The surface this nanobody covers is a mix of helix, strand and loop. In one region, a helix lies beside a strand whose backbone is open to hydrogen bonding. In another, tyrosines sit near the leucines at the end of the chain, and charged side chains dot the ground around them. The target is an Asp23/Gls24 family envelope stress response protein from Corynebacterium.

The target sequence: MSTPRPSGLPNLPSYESAQALAEKILGIDGVAELRGGRFGEVALLYPRHKVIGLRLDDAQGHQTLEVNVAAYYGYSLTDLAQSIVAAVTDSGLCDAASIDVVVSDVVKLTQL

The starting nanobody: EVQLVESGGGLVQPGGSLRLSCAASGRISGINVMAWYRQAPGKGRELVAGIIGRDKLVYADSVKGRFTISRDNAKNTLYLQMNSLRPEDTAVYYCVAHQVLVVVDEDFPYPVINYWGQGTLVTVSS

Co-folded model of the target and the binder:
Amino acid sequence: MSTPRPSGLPNLPSYESAQALAEKILGIDGVAELRGGRFGEVALLYPRHKVIGLRLDDAQGHQTLEVNVAAYYGYSLTDLAQSIVAAVTDSGLCDAASIDVVVSDVVKLTQL
Amino acid sequence: EVQLVESGGGLVQPGGSLRLSCAASGRISGINVMAWYRQAPGKGRELVAGIIGRDKLVYADSVKGRFTISRDNAKNTLYLQMNSLRPEDTAVYYCVAHQVLVVVDEDFPYPVINYWGQGTLVTVSS
């Protein structure tokens, strides 16, 4: 019944779908920013744009979506991660088991 | 572009009260923090109070219990109610908005933008 996803071929969402997902994630209470990694490597790439903080990774024949965020201080990171997983699964881009949430920074207002 | 317009500063006696307002306009989507900072003469800027996301409030220790930050989302206006004012509260108060974008391109390569108002002076003196 289930069909494994082919490895090596990116299933890149449309630019509009990726932008909508990124905006939904940014709107979750406690998400401060979507983060592109130290070298800008966490992004979905399109001809004239990139969507920050989302990356497709393909390891050992399994495609995963990395979601990389900075969180505000004082929020439960577990609850935040669960909310991000829900947002991605509701978008239809991938299953919950294929989502890798990375909280790469925790920020305070004094750091603005 | 986002515009922030502050009002409500003035001269007040110690123990008095003032209410500051900051009206936000322009392209306001992606603003996830609004805050008040202040700068006394010869000093650096410091956080006074902020709202993160929908309803998380942050206050500097020096103003807890005396100041209340609030927002009217229908008017896109941030408020600071300042009670029990002290001479050390004398400063220029700035409204700040932190905007985060999810898409970048060659023309707008920076996903994080801070906007500052021009400031409103609060003087607490006999």

Every complex here is a model, and every binding outcome is a prediction drawn from it rather than a measurement. Residues are numbered sequentially along each chain, not by an antibody scheme. Each design makes one or two replacements in the best design so far and is compared with it.

We begin with N32D in CDR1, where the binder's asparagine hydrogen-bonds to target Y72 and the backbone of target A32. The design ranks far lower, and no reliable pose emerges. Aspartate has nearly the same shape but cannot donate a hydrogen bond, so the loss of the amide donor is a likely cause.

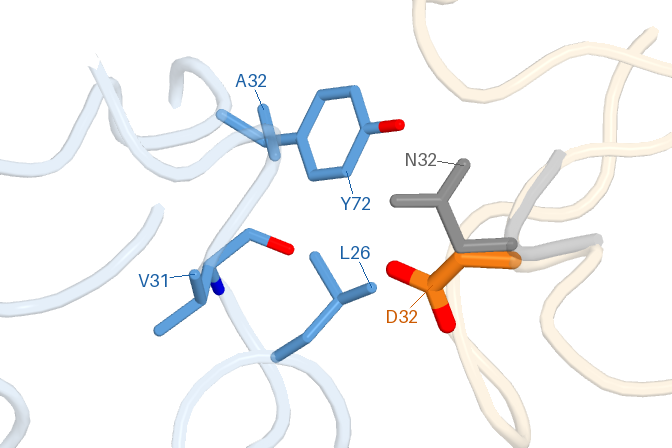
N32D beside target V31, A32 and Y72, with the old side chain gray, the new one orange and target residues blue. Dashes in these pictures mark polar contacts in a single prediction; some don't hold up in repeat predictions, and the text doesn't count them.

Next come I52S and V102L together. Binder I52, in CDR2, rests against target Y72 and L109. V102, in CDR3, touches target A22, E23, L26 and L34 and shares a backbone hydrogen bond with the target's own I52. The pair is computed to be strongly unfavorable, leaving the binder's placement uncertain. Serine may give up hydrophobic contact, leucine may crowd the helix, or both.

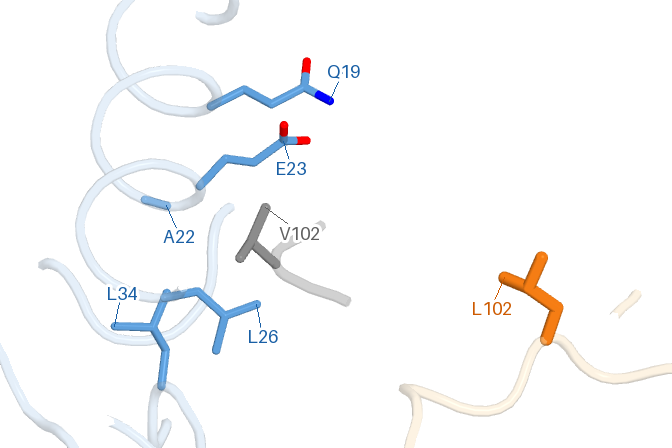
V102L among target A22, E23, L26 and L34.

I52F puts an aromatic ring at the position facing target Y72 and L109, while N114M replaces a CDR3 residue that only grazes target L112. This design ranks far worse and has no dependable pose. The ring may be too bulky, though its effect cannot be separated from the methionine's.

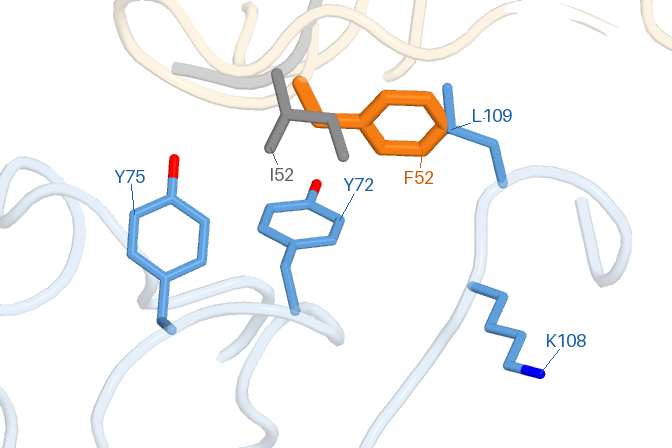
I52F with target Y72, Y75, K108 and L109.

V103M lengthens a CDR3 side chain that lies against target Y15, Q19 and H49. The result ranks lower, and the model cannot place it with confidence. A short, branched valine plausibly suits this extended stretch of loop better than a flexible methionine.

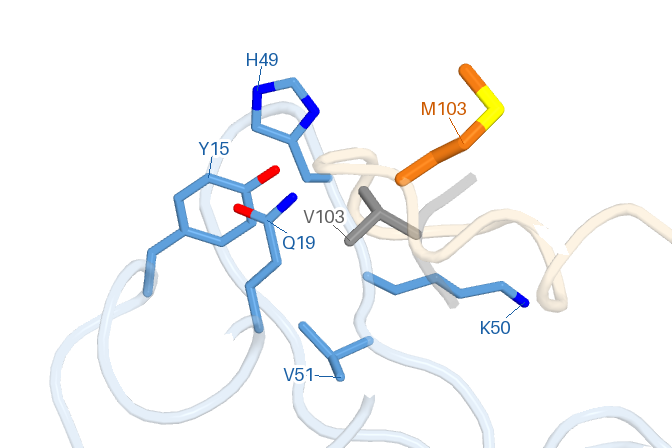
V103M near target Y15, Q19 and H49.

Farther along CDR3, V112Y replaces a valine that leans on target E33. The replacement is computed to be unfavorable. There is no trustworthy pose to inspect, but tyrosine may need more room than this spot offers.

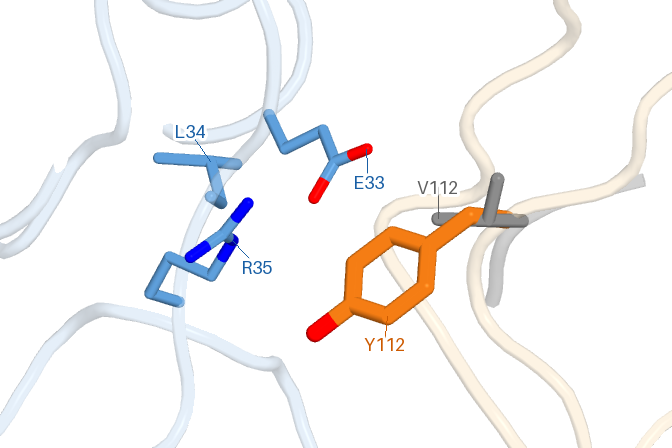
V112Y alongside target E33, L34 and R35.

K56R and E106D each preserve a charge. Binder K56, in CDR2, lies against target Y75, while E106, in CDR3, has no steady partner on the target. Together they rank worse, with no settled pose. The old contacts do not explain why.

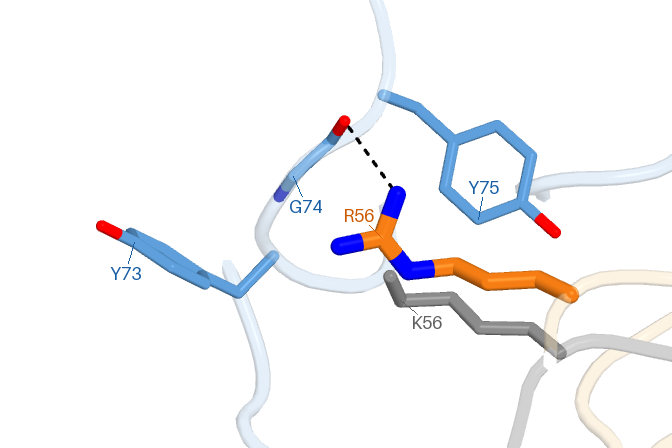
K56R next to target Y73, G74 and Y75.

R54Y replaces the CDR2 arginine that forms a salt bridge with target D29. The ranking is about unchanged. Tyrosine makes no lasting target contact, which suggests that the bridge adds little, as is common for ion pairs exposed to water. The replacement is not kept.

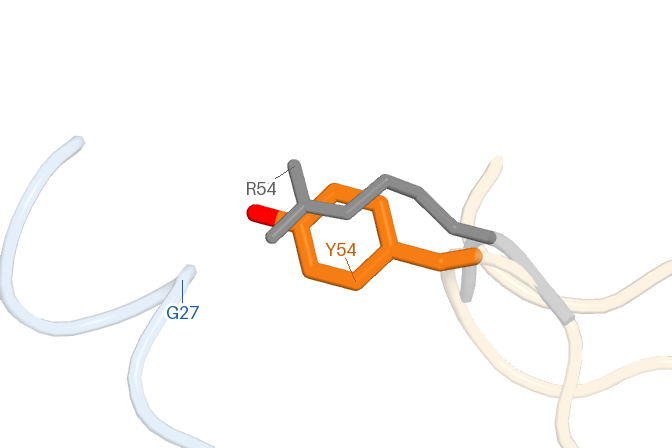
R54Y in the neighborhood of target G27.

N114F puts phenylalanine where the binder's asparagine just brushes target L112. This design ranks about level with the start. The ring settles against L112, while binder H98 leaves that leucine to touch and hydrogen-bond with target Y72, and binder V58 loses contact with target L109. Gains and losses appear to cancel, and N114 stays.

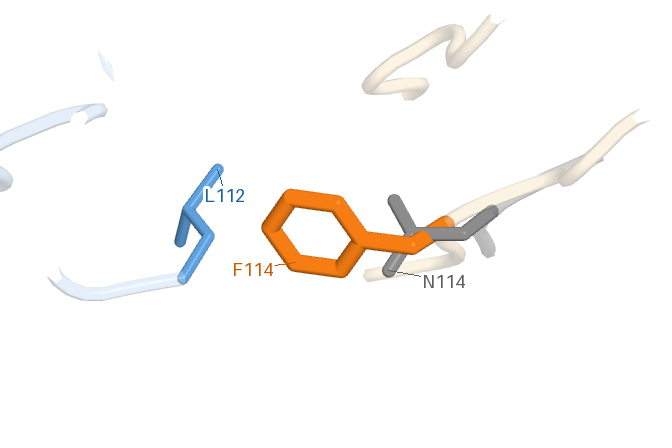
N114F and target L112.

V102W and D105E both alter CDR3. The valine sits on the target helix at A22, E23 and L26, and the aspartate lightly touches target R48 and H49. The combination ranks far lower and yields no convincing complex. Tryptophan's bulk against the helix is the natural suspect, although the glutamate could contribute too.

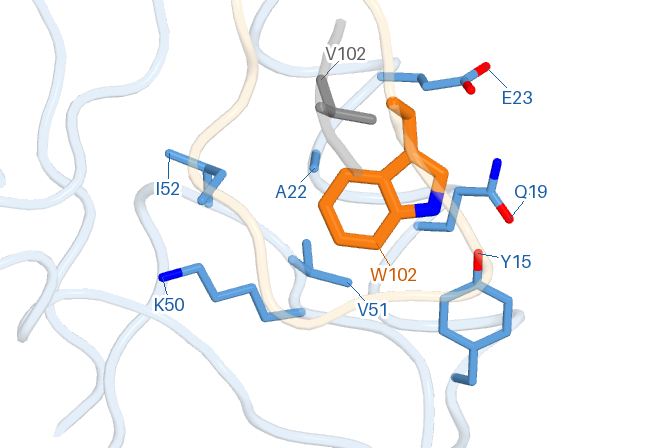
V102W with target Q19, A22, E23 and I52.

Another design joins K56T, at the contact with target Y75, to V103E, at the contact with target Y15, Q19 and H49. It is computed to be highly unfavorable, and its pose is unresolved. Partly burying a charge in valine's place could be costly, and the shorter threonine might not reach Y75.

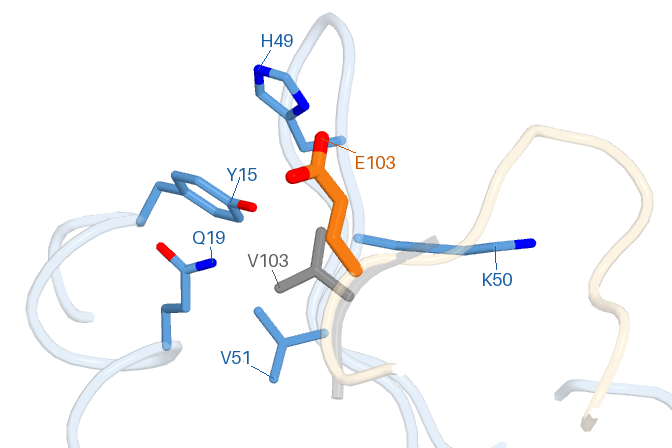
V103E among target Y15, Q19, H49 and K50.

I52F appears again, now with V100K. The binder's isoleucine touches target Y72 and L109, and its CDR3 valine touches target L26 and E33. The design ranks far worse, without a reliable pose. Lysine might have paired with E33, but it also brings charge next to a leucine. Both designs containing I52F fare badly, which casts suspicion on the ring without isolating it.

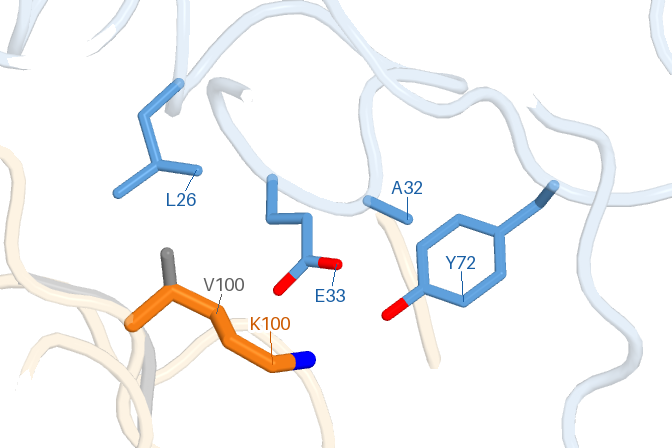
V100K beside target L26, A32, E33 and Y72.

I52V removes one carbon from the side chain facing target Y72 and L109, and V112I adds one to the side chain facing target E33. The pair ranks lower, and its placement is uncertain. Since both replacements preserve the chemistry, at least one of these positions seems sensitive to size.

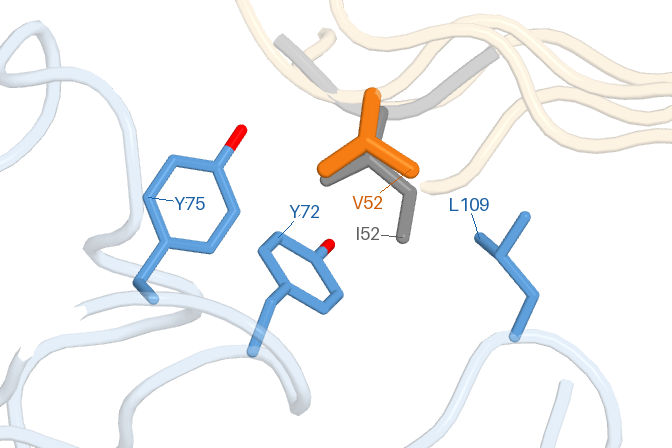
I52V with target Y72, Y75 and L109.

K56L and H98L introduce two leucines, one where lysine meets target Y75 and one where a CDR3 histidine meets target L112. The computed effect is roughly neutral. Each leucine keeps its predecessor's partner, binder P111 gains contact with target I52, and binder V58 loses target L109. Nonpolar contact may be enough at these two sites in this setting. Neither replacement is carried forward.

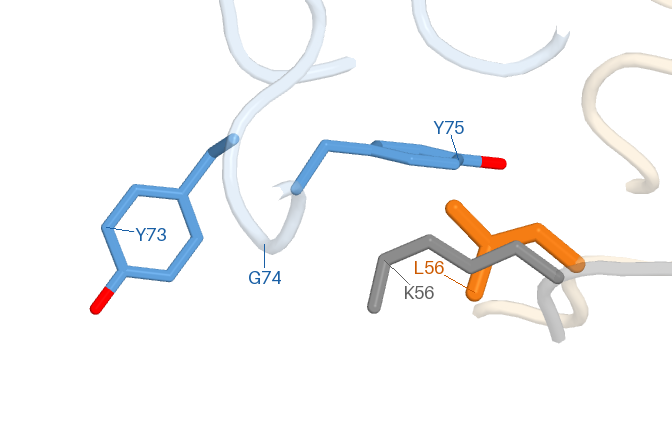
K56L alongside target Y73, G74 and Y75.

G50F adds a large side chain to CDR2, where glycine makes only glancing contact with target L109. It ranks far lower, and no clear binding arrangement is predicted. Glycine probably leaves space for that leucine, space a phenyl ring would fill.

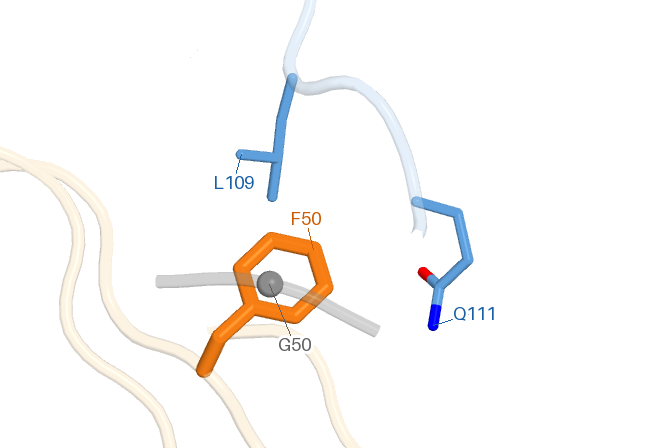
G50F near target L109 and Q111.

D105N turns an acid into an amide at the binder position that skims target R48 and H49. This is computed to be strongly unfavorable, with no dependable pose. Such faint contacts do not account for so large an effect.

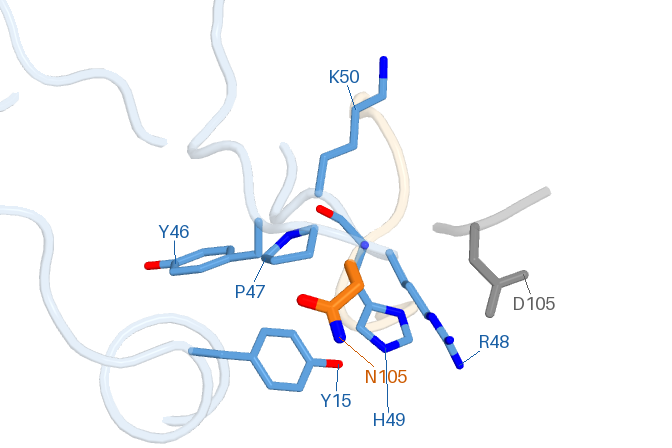
D105N with target P47, R48, H49 and K50.

V33A shortens a CDR1 side chain that rests on target Y72 and L109. The design ranks far higher and becomes the best design so far. Alanine keeps the Y72 contact and gives up L109, while new contacts form around it. Binder N32 hydrogen-bonds to the backbone of target V31, framework Y37 does the same with target T110, and binder I52 reaches target Y75. The smaller side chain seems to let the surrounding surface sit closer to the target.

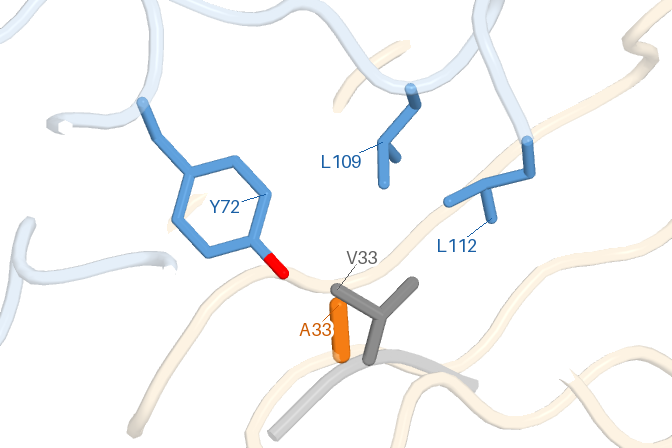
V33A beside target Y72, L109 and L112.

With A33 in place, the next design adds V102P and D105T. The valine touches target A22, E23 and L26 and makes its backbone hydrogen bond with target I52, while the aspartate grazes target R48 and H49. The pair ranks better, and both are carried forward. Proline, which has no backbone NH, loses the hydrogen bond but keeps all three helix contacts, and threonine makes fuller contact with H49. A stiffer loop, the added packing, or both could be responsible.

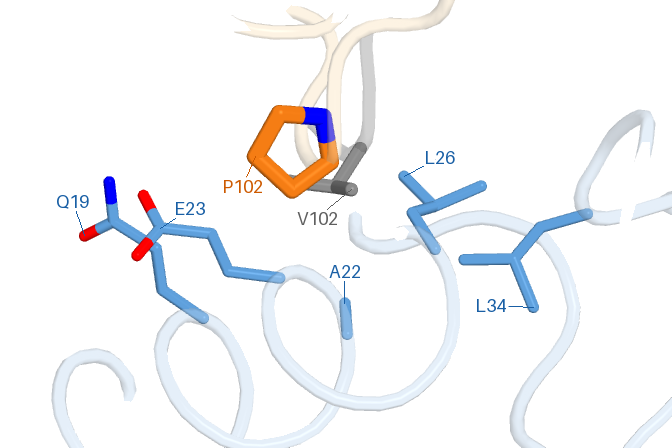
V102P among target A22, E23, L26 and L34.

V100P and T105H follow, replacing the valine that touches target L26 and E33 and the threonine that touches target H49. They are computed to be favorable, making this the best design so far. Proline retains only the L26 contact, while histidine lies against both R48 and H49. Binder E106 now touches target R48 and forms a backbone hydrogen bond with it, and binder H98 bonds to the backbone of target A32. Proline may steady the loop while histidine extends its reach, though their contributions cannot be separated.

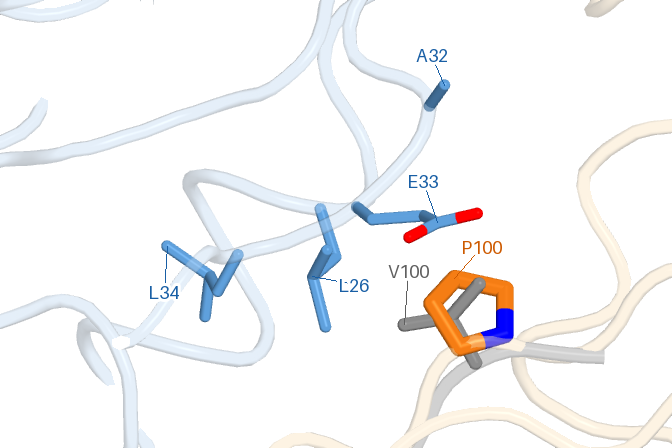
V100P with target L26, A32, E33 and L34.

A35F enlarges a CDR1 alanine that scarcely reaches target L109, and H105D restores aspartate where histidine lies on target R48 and H49. This design ranks lower, so neither is kept. Phenylalanine contacts target L109 and L112, but binder Y37 loses its hydrogen bonds to the backbone of target T110 and L112, and binder L47 loses contact with T110. Aspartate again only brushes its neighbors. The ring may push the target's tail away from the framework, and the thinner contact at binder position 105 may add to the cost.

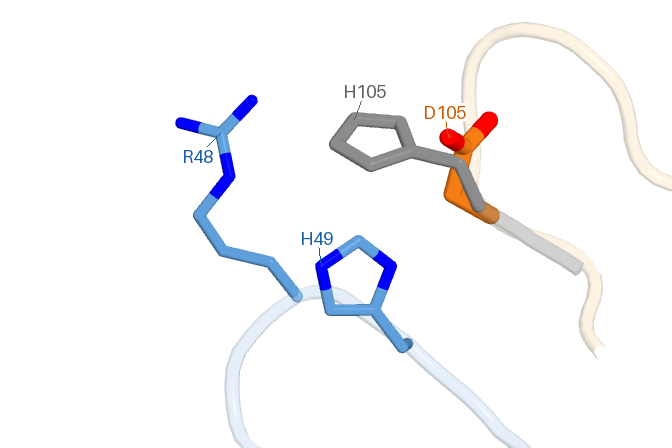
H105D next to target R48 and H49.

The best design overall carries V33A, V100P, V102P and D105H relative to the start. It ranks far higher than the starting nanobody, and its interface is predicted with confidence.

Its sequence: EVQLVESGGGLVQPGGSLRLSCAASGRISGINAMAWYRQAPGKGRELVAGIIGRDKLVYADSVKGRFTISRDNAKNTLYLQMNSLRPEDTAVYYCVAHQPLPVVHEDFPYPVINYWGQGTLVTVSS

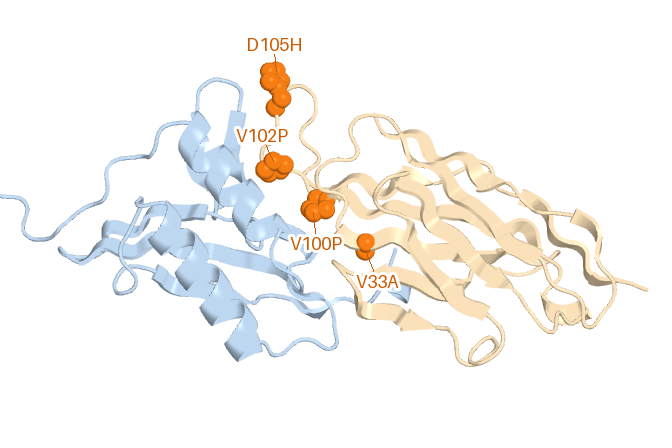
The whole final complex, with the target pale blue, the binder pale orange and the side chains that differ from the start as orange spheres.

So what does this target want from a binder? Around target Y72 and L109, the predictions favor a close fit: an amide at binder position 32 to hydrogen-bond with the target backbone, a small alanine at 33 and glycine at 50. Isoleucine is the safest choice at binder position 52, though it is only ever changed alongside another residue. Framework Y37 and L47 hold the target's tail in the model, and a design that loosens those contacts ranks lower.

Along the target's helix and strand, the predictions favor compact, nonpolar side chains in CDR3. Binder prolines 100 and 102 sit against target L26, with valines preferred at 103 and 112. Binder V104 and E106 pair with the backbone of target K50 and R48, histidine 105 covers target R48 and H49, and binder E106 and D107 form salt bridges with that arginine. The support for the prolines and the histidine comes only from paired replacements.

Binder positions 54, 56, 98 and 114 each accept at least one replacement with little computed effect. Elsewhere, the predictions argue against aspartate at 32, asparagine at 105, methionine at 103 and aromatic rings at 50 or 112. Less directly, they also count against rings at 35, 52 or 102 and charges at 100 or 103. On this surface, they generally favor side chains small enough to let the two backbones meet.